A phenylalanine on a strand of the protease inhibitor Inh from Sphingomonadales sits among methionine, valine and isoleucine side chains, in a largely hydrophobic site bordered by acidic loops. Inh is the target here, and the binder is a nanobody. All structures and outcomes described are computational predictions, and none comes from an experiment.

Target sequence: MAGATSGQVSEAPDAVPSVESSWFEGRWTFADENCDLPSNWTLIGGGNFVSEDLTGTWQWDGEKLVLNLVDLALDEETGEAGGRFQMEGPVMVVGSDQITLFVEPDIYILNRCPS

Starting nanobody: QVQLVETGGGLVQPGGSLRLSCTASGFTYPPFEMRWVRQAPGKGLEWLSGINLFLGYTTYADSVKGRFTISRDNAKNTLYLQMNSLQPDDTAVYFCAADVYYASGRYGEPIYKEYWGQGTQVTVSS

Predicted structure:
Amino acid sequence: MAGATSGQVSEAPDAVPSVESSWFEGRWTFADENCDLPSNWTLIGGGNFVSEDLTGTWQWDGEKLVLNLVDLALDEETGEAGGRFQMEGPVMVVGSDQITLFVEPDIYILNRCPS
Amino acid sequence: QVQLVETGGGLVQPGGSLRLSCTASGFTYPPFEMRWVRQAPGKGLEWLSGINLFLGYTTYADSVKGRFTISRDNAKNTLYLQMNSLQPDDTAVYFCAADVYYASGRYGEPIYKEYWGQGTQVTVSS
């Protein structure tokens, strides 16, 4: 591979979090929403994920947050729920109560909800 | 409120070096990218370099590649531009800019906000 010596060399993110998986446990809401919405995300110890319209699993591998999800909304053509999909990407931790999750090309900002 | 404050400009002889600093504060949500842009007298804005604050990769315009280096100190919330081998045509006002973008809720349209500092003058002259 031809080496790019400047401008193309990616450095490891300076903000890669040094947190254990359990740090992510809890309820999280999206930027500009509030924690009273039933659709916010709950990351349960042991790896279960729940929200009003999604269920599945989550894991933190030290670099990426990986969500394996089932969409509970019914498919209008089939009448069945269960579209499976994955969201995964690196996380930037901002203080103790906010993360930025990058699932290319989308950027999600999540705020930790009080317990 | 968001502030970006550039420092480190000044007068330097051809061949000289300067390091510009941009201190960021007041962000509700962290910027995804930051960049350096300059405006020479009588000319438009010229993008010089960018850094992705999330993924860490950097990019450069061909005109400055090899002479300028962008970097960041996360602890100080400060972006730097190290400028070496400066020549008279590097004379410009140098601006720091930051781009905040994120999904509006889970399914909404992306929100994009752009912030600019006031600039710092760099003059390269004998």

Numbering runs sequentially along each chain and follows no antibody scheme. In the starting model, that phenylalanine, target Phe102, meets binder Phe32 from CDR1 and Phe54 and Leu55 from CDR2. Binder Tyr29 and Tyr102 hydrogen-bond to target Asp32, while the CDR3 backbone pairs with that of target Ile107. Each round tests a binder mutation against the parent sequence, meaning the best design so far, and only improvements are carried forward.

In round 1, the p.Phe32Val variant is predicted to bind about as well as the parent sequence. The CDR1 phenylalanine rests against target Phe102 and Ile107, whereas valine only grazes Ile107, and the binder shifts position. The ring appears dispensable in this background, but removing it brings no gain, so Phe32 stays.

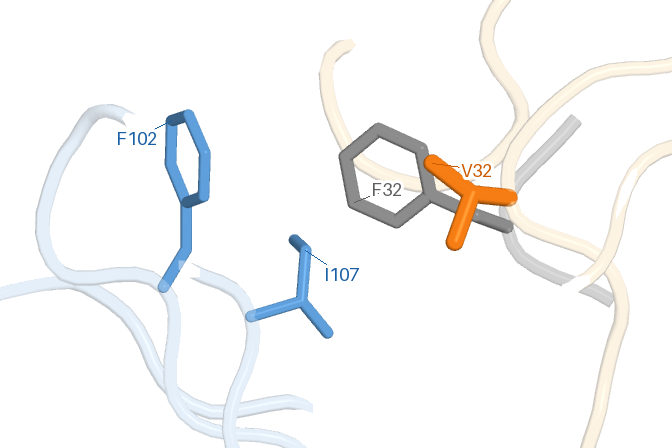
Close-up of p.Phe32Val, with the old side chain in gray, the new one in orange, and target Phe102 and Ile107 in blue. Each close-up shows one of several predicted models, with close polar atoms joined by dashes; some don't hold up in repeat predictions, and the text doesn't count them.

Introducing p.Ala103Met in round 2 gives tighter predicted binding. This CDR3 position keeps its backbone hydrogen bond with target Ile107 and its contact with target Tyr108, and the longer side chain also reaches target Asp106. Methionine probably covers more of the strand's surface without disturbing the backbone pairing. The mutation joins the parent sequence.

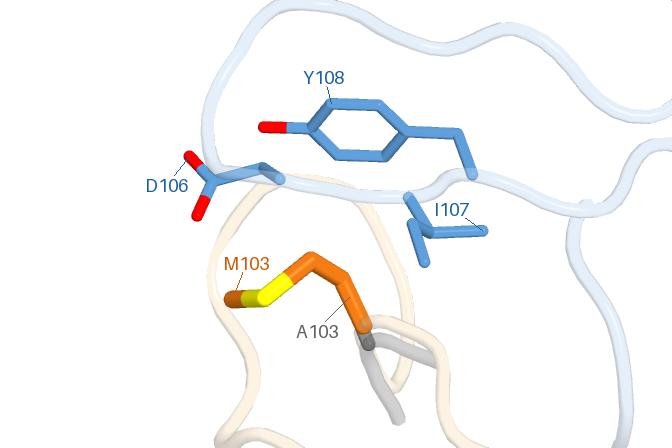
The p.Ala103Met site with target Asp106, Ile107 and Tyr108.

In round 3, p.Ile111Asn is expected to be neutral for binding. The CDR3 isoleucine makes only glancing contact with target Asp32, and asparagine has no lasting contact with the target. Exchanging a hydrophobic side chain for a polar one seems to matter little at this margin of the interface, and the mutation is not kept.

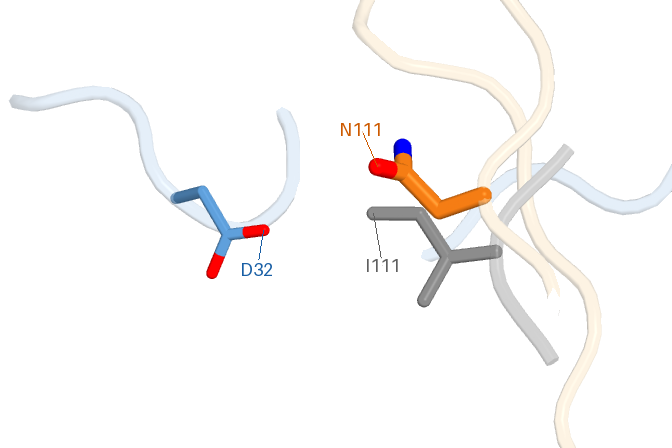
The p.Ile111Asn site with target Asp32.

Round 4 tests p.Arg106Thr; predicted binding is preserved. The CDR3 arginine lies against target Phe30, Leu54 and Phe85. Of these, threonine retains only Leu54, but it adds a hydrogen bond to target Trp41. Neighboring binder Tyr107 now contacts target Leu54 and Phe85 and hydrogen-bonds to target Asp71, while binder Phe54 loses target Val91. The gains and losses plausibly cancel, and the parent sequence stands.

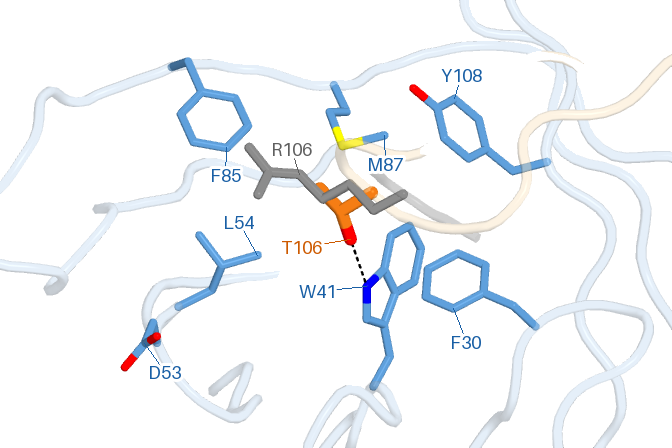
View of p.Arg106Thr among target residues including Phe30, Trp41, Leu54 and Phe85.

Swapped into the parent sequence in round 5, p.Tyr112Arg leaves modelled binding essentially unaltered. Neither side chain at this CDR3 position engages the target consistently, which may explain why the added positive charge brings no benefit even against an acidic protein. Binder Tyr112 is retained.

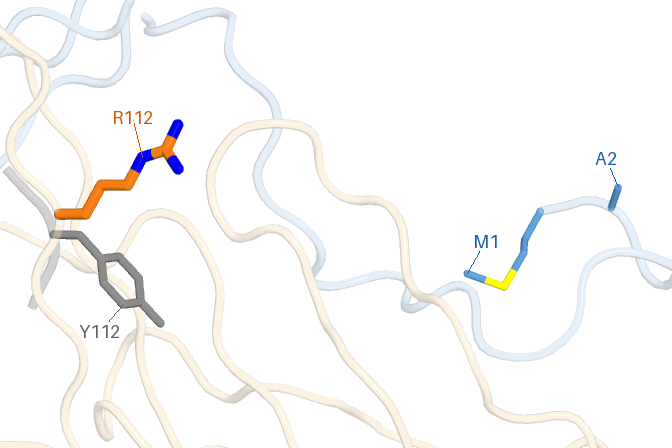
View of p.Tyr112Arg with target Met1 and Ala2.

In the p.Tyr102His variant of round 6, predicted recognition of the target is far poorer. Binder Tyr102, in CDR3, nestles against target Ala31, Asp32, Ile107 and Ile109 and hydrogen-bonds to Asp32. With histidine, the binder cannot be placed reliably, so its new contacts are unknown. The smaller, more polar ring may be unable to cover the hydrophobic residues and reach the aspartate at once. The mutation is discarded.

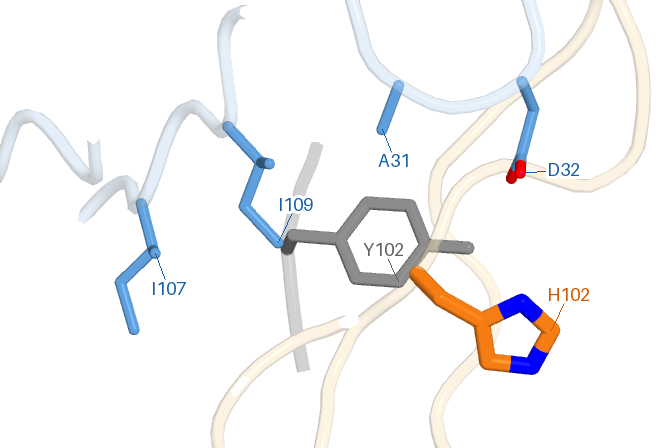
The p.Tyr102His variant laid onto the parent pose, with target Ala31, Asp32, Ile107 and Ile109.

The p.Gly56Ala variant of round 7 is computed to be about as effective a binder as the parent sequence. The backbone of this CDR2 glycine hydrogen-bonds to target Ser10, whereas alanine lacks that bond and merely brushes target Ala12. The bond to the target's N-terminal loop therefore seems to contribute little. Glycine remains in place.

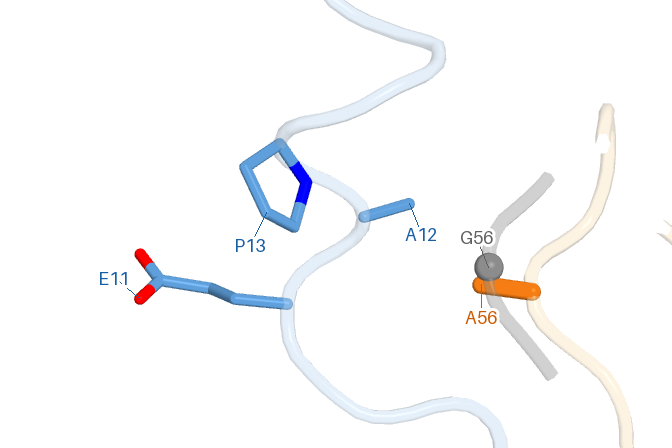
Close-up of p.Gly56Ala with target Glu11, Ala12 and Pro13.

With p.Phe54Met introduced in round 8, predicted binding holds steady. Binder Phe54, in CDR2, covers target Pro90, Val91, Met92, Thr100 and Phe102. Methionine reaches all of these and also target Leu101. A long, flexible hydrophobic side chain can apparently stand in for the ring in this background, though without an advantage, and it is not adopted.

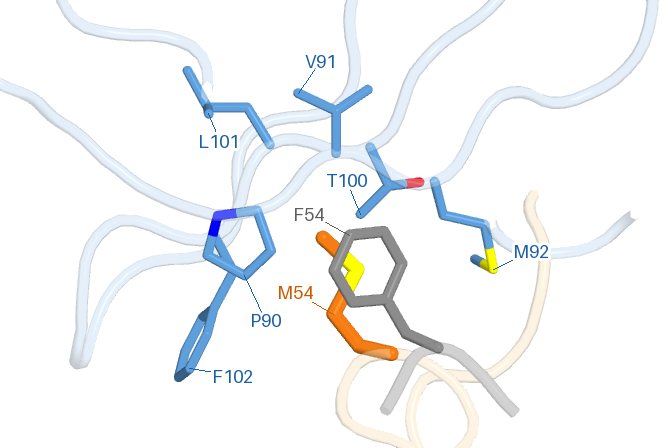
Close-up of p.Phe54Met with target Pro90, Val91, Met92, Thr100, Leu101 and Phe102.

In round 9, p.Thr59Ile is predicted to be neutral relative to the parent sequence. The CDR2 threonine skims target Thr5 and Gln8, and isoleucine finds no stable partner. Elsewhere, binder Phe32 loses contact with target Phe102. The extra hydrophobic surface seems to have nothing to settle against, and the parent sequence is unchanged.

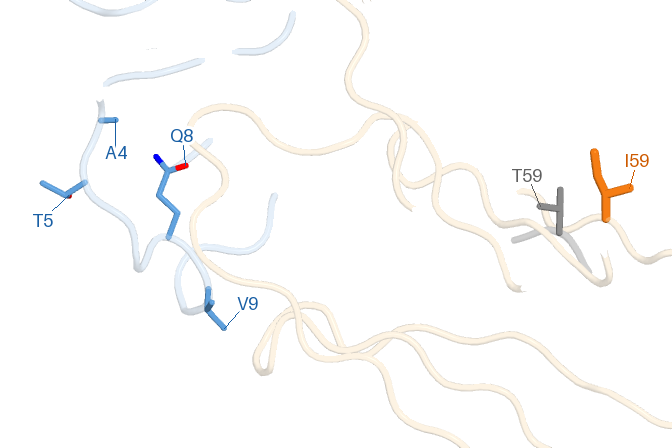
The p.Thr59Ile site with target Ala4, Thr5, Gln8 and Val9.

Round 10 tests p.Arg106Tyr; predicted binding is enhanced. Tyrosine keeps the arginine's contacts with target Phe30, Leu54 and Phe85 and extends to target Met87 and Tyr108. Binder Tyr107 also gains a hydrogen bond to target Asp71, but that bond appears with threonine in round 4 without a net benefit. The likelier explanation is that a broad aromatic ring suits this hydrophobic patch better than a charged or a small polar side chain. The mutation is carried forward alongside p.Ala103Met.

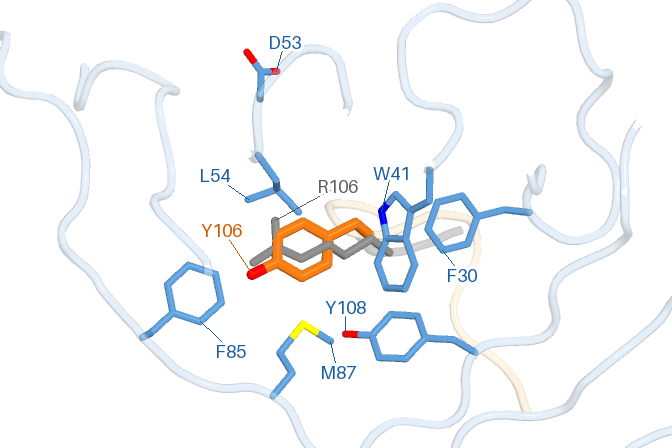
View of p.Arg106Tyr among target residues including Phe30, Leu54, Phe85, Met87 and Tyr108.

Placed in the parent sequence in round 11, p.Phe54Pro impairs modelled binding. Proline retains target Phe102 but gives up the phenylalanine's contacts with target Pro90, Val91, Met92 and Thr100. Adjacent binder Leu55 also loses target Phe102. Proline is probably too compact to span this surface, and its constrained backbone may reshape CDR2. The mutation is dropped.

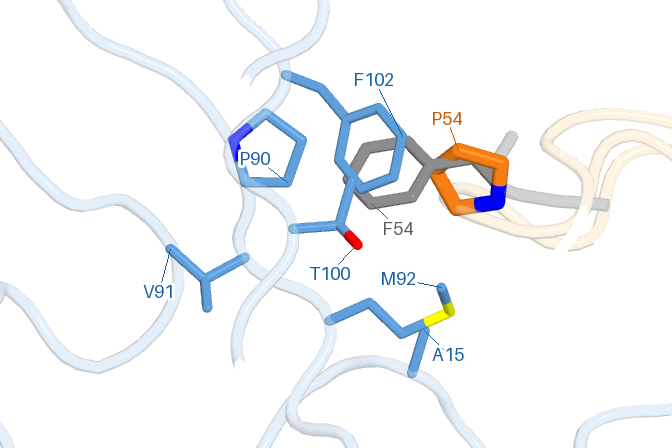
Close-up of p.Phe54Pro with target residues including Pro90, Met92, Thr100 and Phe102.

In the p.Gly105Val variant of round 12, computed recognition of the target is much poorer. The CDR3 glycine lightly touches target Phe30, Glu33 and Tyr108. Valine presses against Phe30 and Tyr108, but the binder moves, and its Tyr106 leaves target Phe30, Leu54 and Phe85 while gaining a backbone hydrogen bond to target Glu33. Glycine may provide the room or backbone flexibility that lets its neighbor settle into the patch, and it is retained.

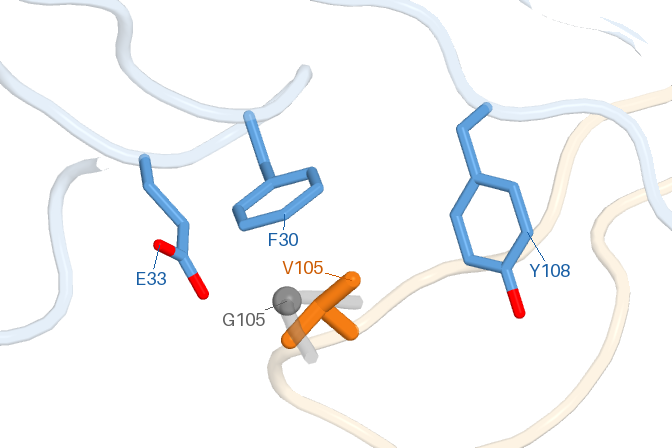
The p.Gly105Val site with target Phe30, Glu33 and Tyr108.

The p.Leu55Phe variant of round 13 is predicted to be a far stronger binder than the parent sequence. Leucine at this CDR2 position contacts target Phe102, while phenylalanine contacts both Phe102 and target Pro90. Aromatic rings associate favorably with other aromatics and with proline, which may underlie the gain. The contacts do not fully explain its size, since binder Tyr102 loses target Ile107 and binder Tyr106 loses target Tyr108. The mutation enters the parent sequence.

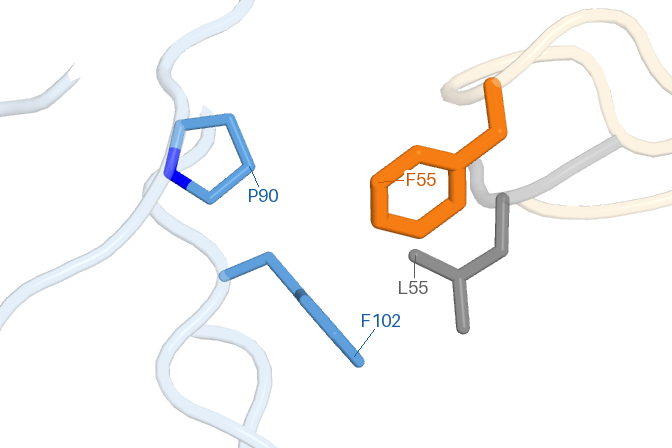
View of p.Leu55Phe with target Pro90 and Phe102.

Introducing p.Phe54Met into this new parent sequence in round 14 gives looser predicted binding. Methionine keeps target Pro90, Val91, Met92 and Phe102 but loses Thr100. Binder Tyr102 and Tyr106 regain target Ile107 and Tyr108, respectively, without making up the difference. The same mutation is neutral beside binder Leu55 in round 8, so its effect appears to depend on its neighbor, perhaps because two adjacent rings fit this surface especially well. Binder Phe54 stays.

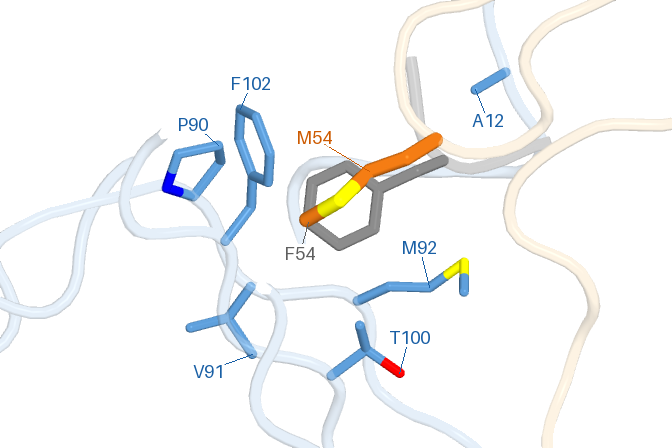
The p.Phe54Met site with target Ala12, Pro90, Val91, Met92, Thr100 and Phe102.

In round 15, p.Phe32Asn is expected to be detrimental to binding. The ring's contacts with target Phe102 and Ile107 give way to a faint touch on Ile107. Valine loses the same contacts without penalty in round 1, so that loss alone does not explain the result. A polar amide may suit these hydrophobic surroundings less well, or the ring may matter more in the current parent sequence. The mutation is set aside.

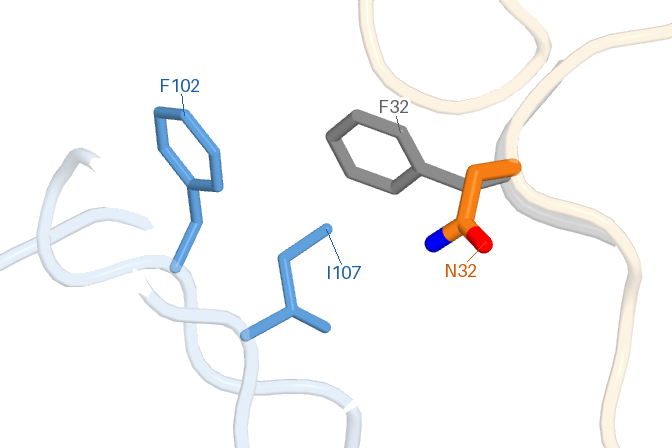
Close-up of p.Phe32Asn with target Phe102 and Ile107.

Round 16 tests p.Pro30Trp; predicted binding is diminished. The CDR1 proline sits against target Met92 and Val94, whereas tryptophan, despite its size, keeps only Met92. The binder repositions, and its Tyr102 regains target Ile107. The bulky indole probably fits poorly where the compact proline sits, and proline may also help shape the loop. The parent sequence stands.

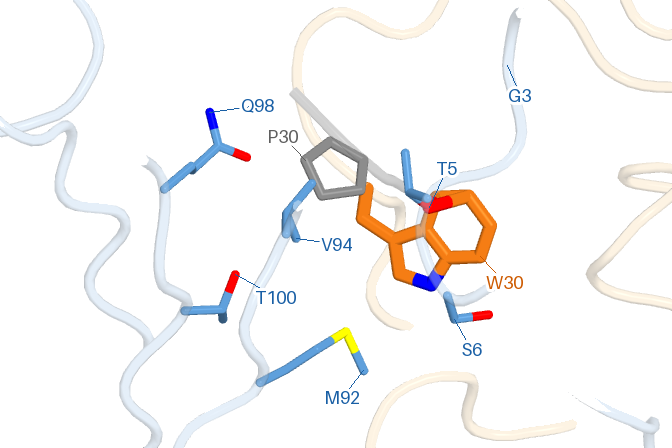
View of p.Pro30Trp with target residues including Met92, Val94, Gln98 and Thr100.

Swapped into the parent sequence in round 17, p.Phe54Arg severely impairs modelled binding. Arginine keeps target Phe102 and forms a salt bridge with target Glu104, but abandons target Pro90, Val91, Met92 and Thr100. Binder Phe32 and Phe55 both lose target Phe102 as well. The charge pair apparently cannot repay the disruption of this hydrophobic cluster, and the mutation is rejected.

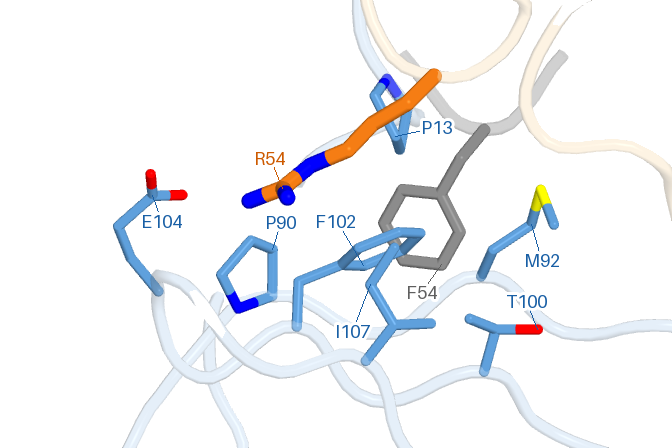
Close-up of p.Phe54Arg with target residues including Pro90, Met92, Phe102 and Glu104.

In the p.Tyr102Ala variant of round 18, predicted recognition of the target is far poorer. The parent's tyrosine lies against target Ala31, Asp32 and Ile109 and hydrogen-bonds to Asp32, while the alanine variant yields no dependable model of the complex. Together with the histidine result, this suggests a need for tyrosine's large ring, its hydroxyl or both, although neither variant separates the two. Binder Tyr102 is kept.

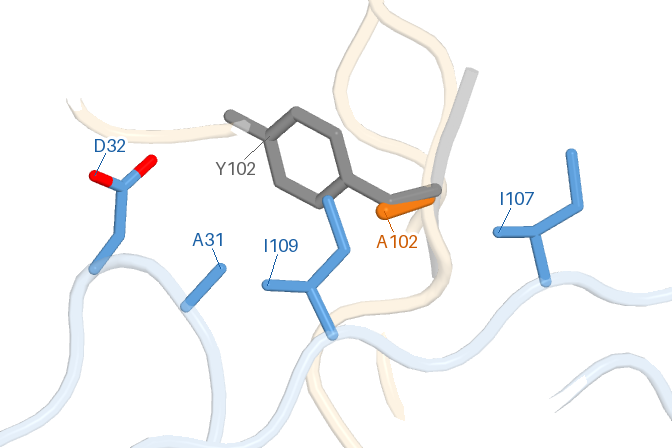
The p.Tyr102Ala site with target Ala31, Asp32, Ile107 and Ile109.

The best design overall combines p.Leu55Phe, p.Ala103Met and p.Arg106Tyr. It is predicted to bind far better than the starting nanobody, and its interface is modelled with confidence.

Final nanobody: QVQLVETGGGLVQPGGSLRLSCTASGFTYPPFEMRWVRQAPGKGLEWLSGINLFFGYTTYADSVKGRFTISRDNAKNTLYLQMNSLQPDDTAVYFCAADVYYMSGYYGEPIYKEYWGQGTQVTVSS

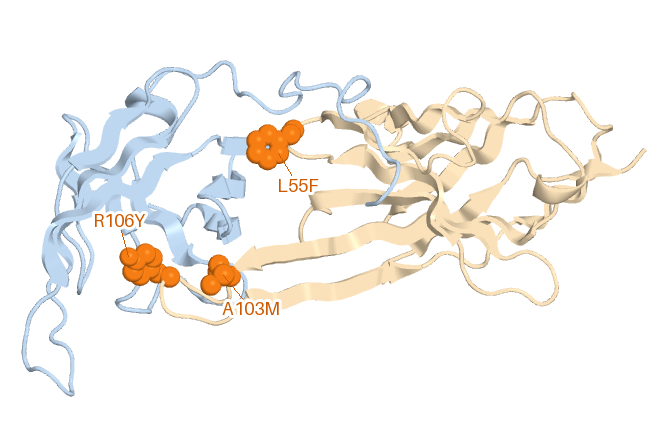
The whole final complex, with the target in pale blue, the binder in pale orange and the side chains that differ from the start as orange spheres.

Against this target, the predictions favor aromatic coverage of two hydrophobic patches. Phenylalanines at binder positions 54 and 55, supported by binder Phe32, suit the surface around target Pro90 and Phe102. Tyrosine at binder position 106 suits the patch formed by target Phe30, Leu54, Phe85 and Met87. The predictions also favor tyrosine at binder position 102, which joins binder Tyr29 in hydrogen-bonding to target Asp32, and methionine at binder position 103, which adds side-chain contact while its backbone pairs with target Ile107.

The models prefer compact residues at binder Pro30 and Gly105, where the bulkier replacements tested displace the binder. They also argue against proline or arginine at binder position 54, methionine there once Phe55 is present, asparagine at position 32, and histidine or alanine at position 102. The mutations tried at peripheral binder positions 56, 59, 111 and 112 make little difference. Where a new hydrogen bond or salt bridge comes at the expense of hydrophobic packing, predicted binding does not improve.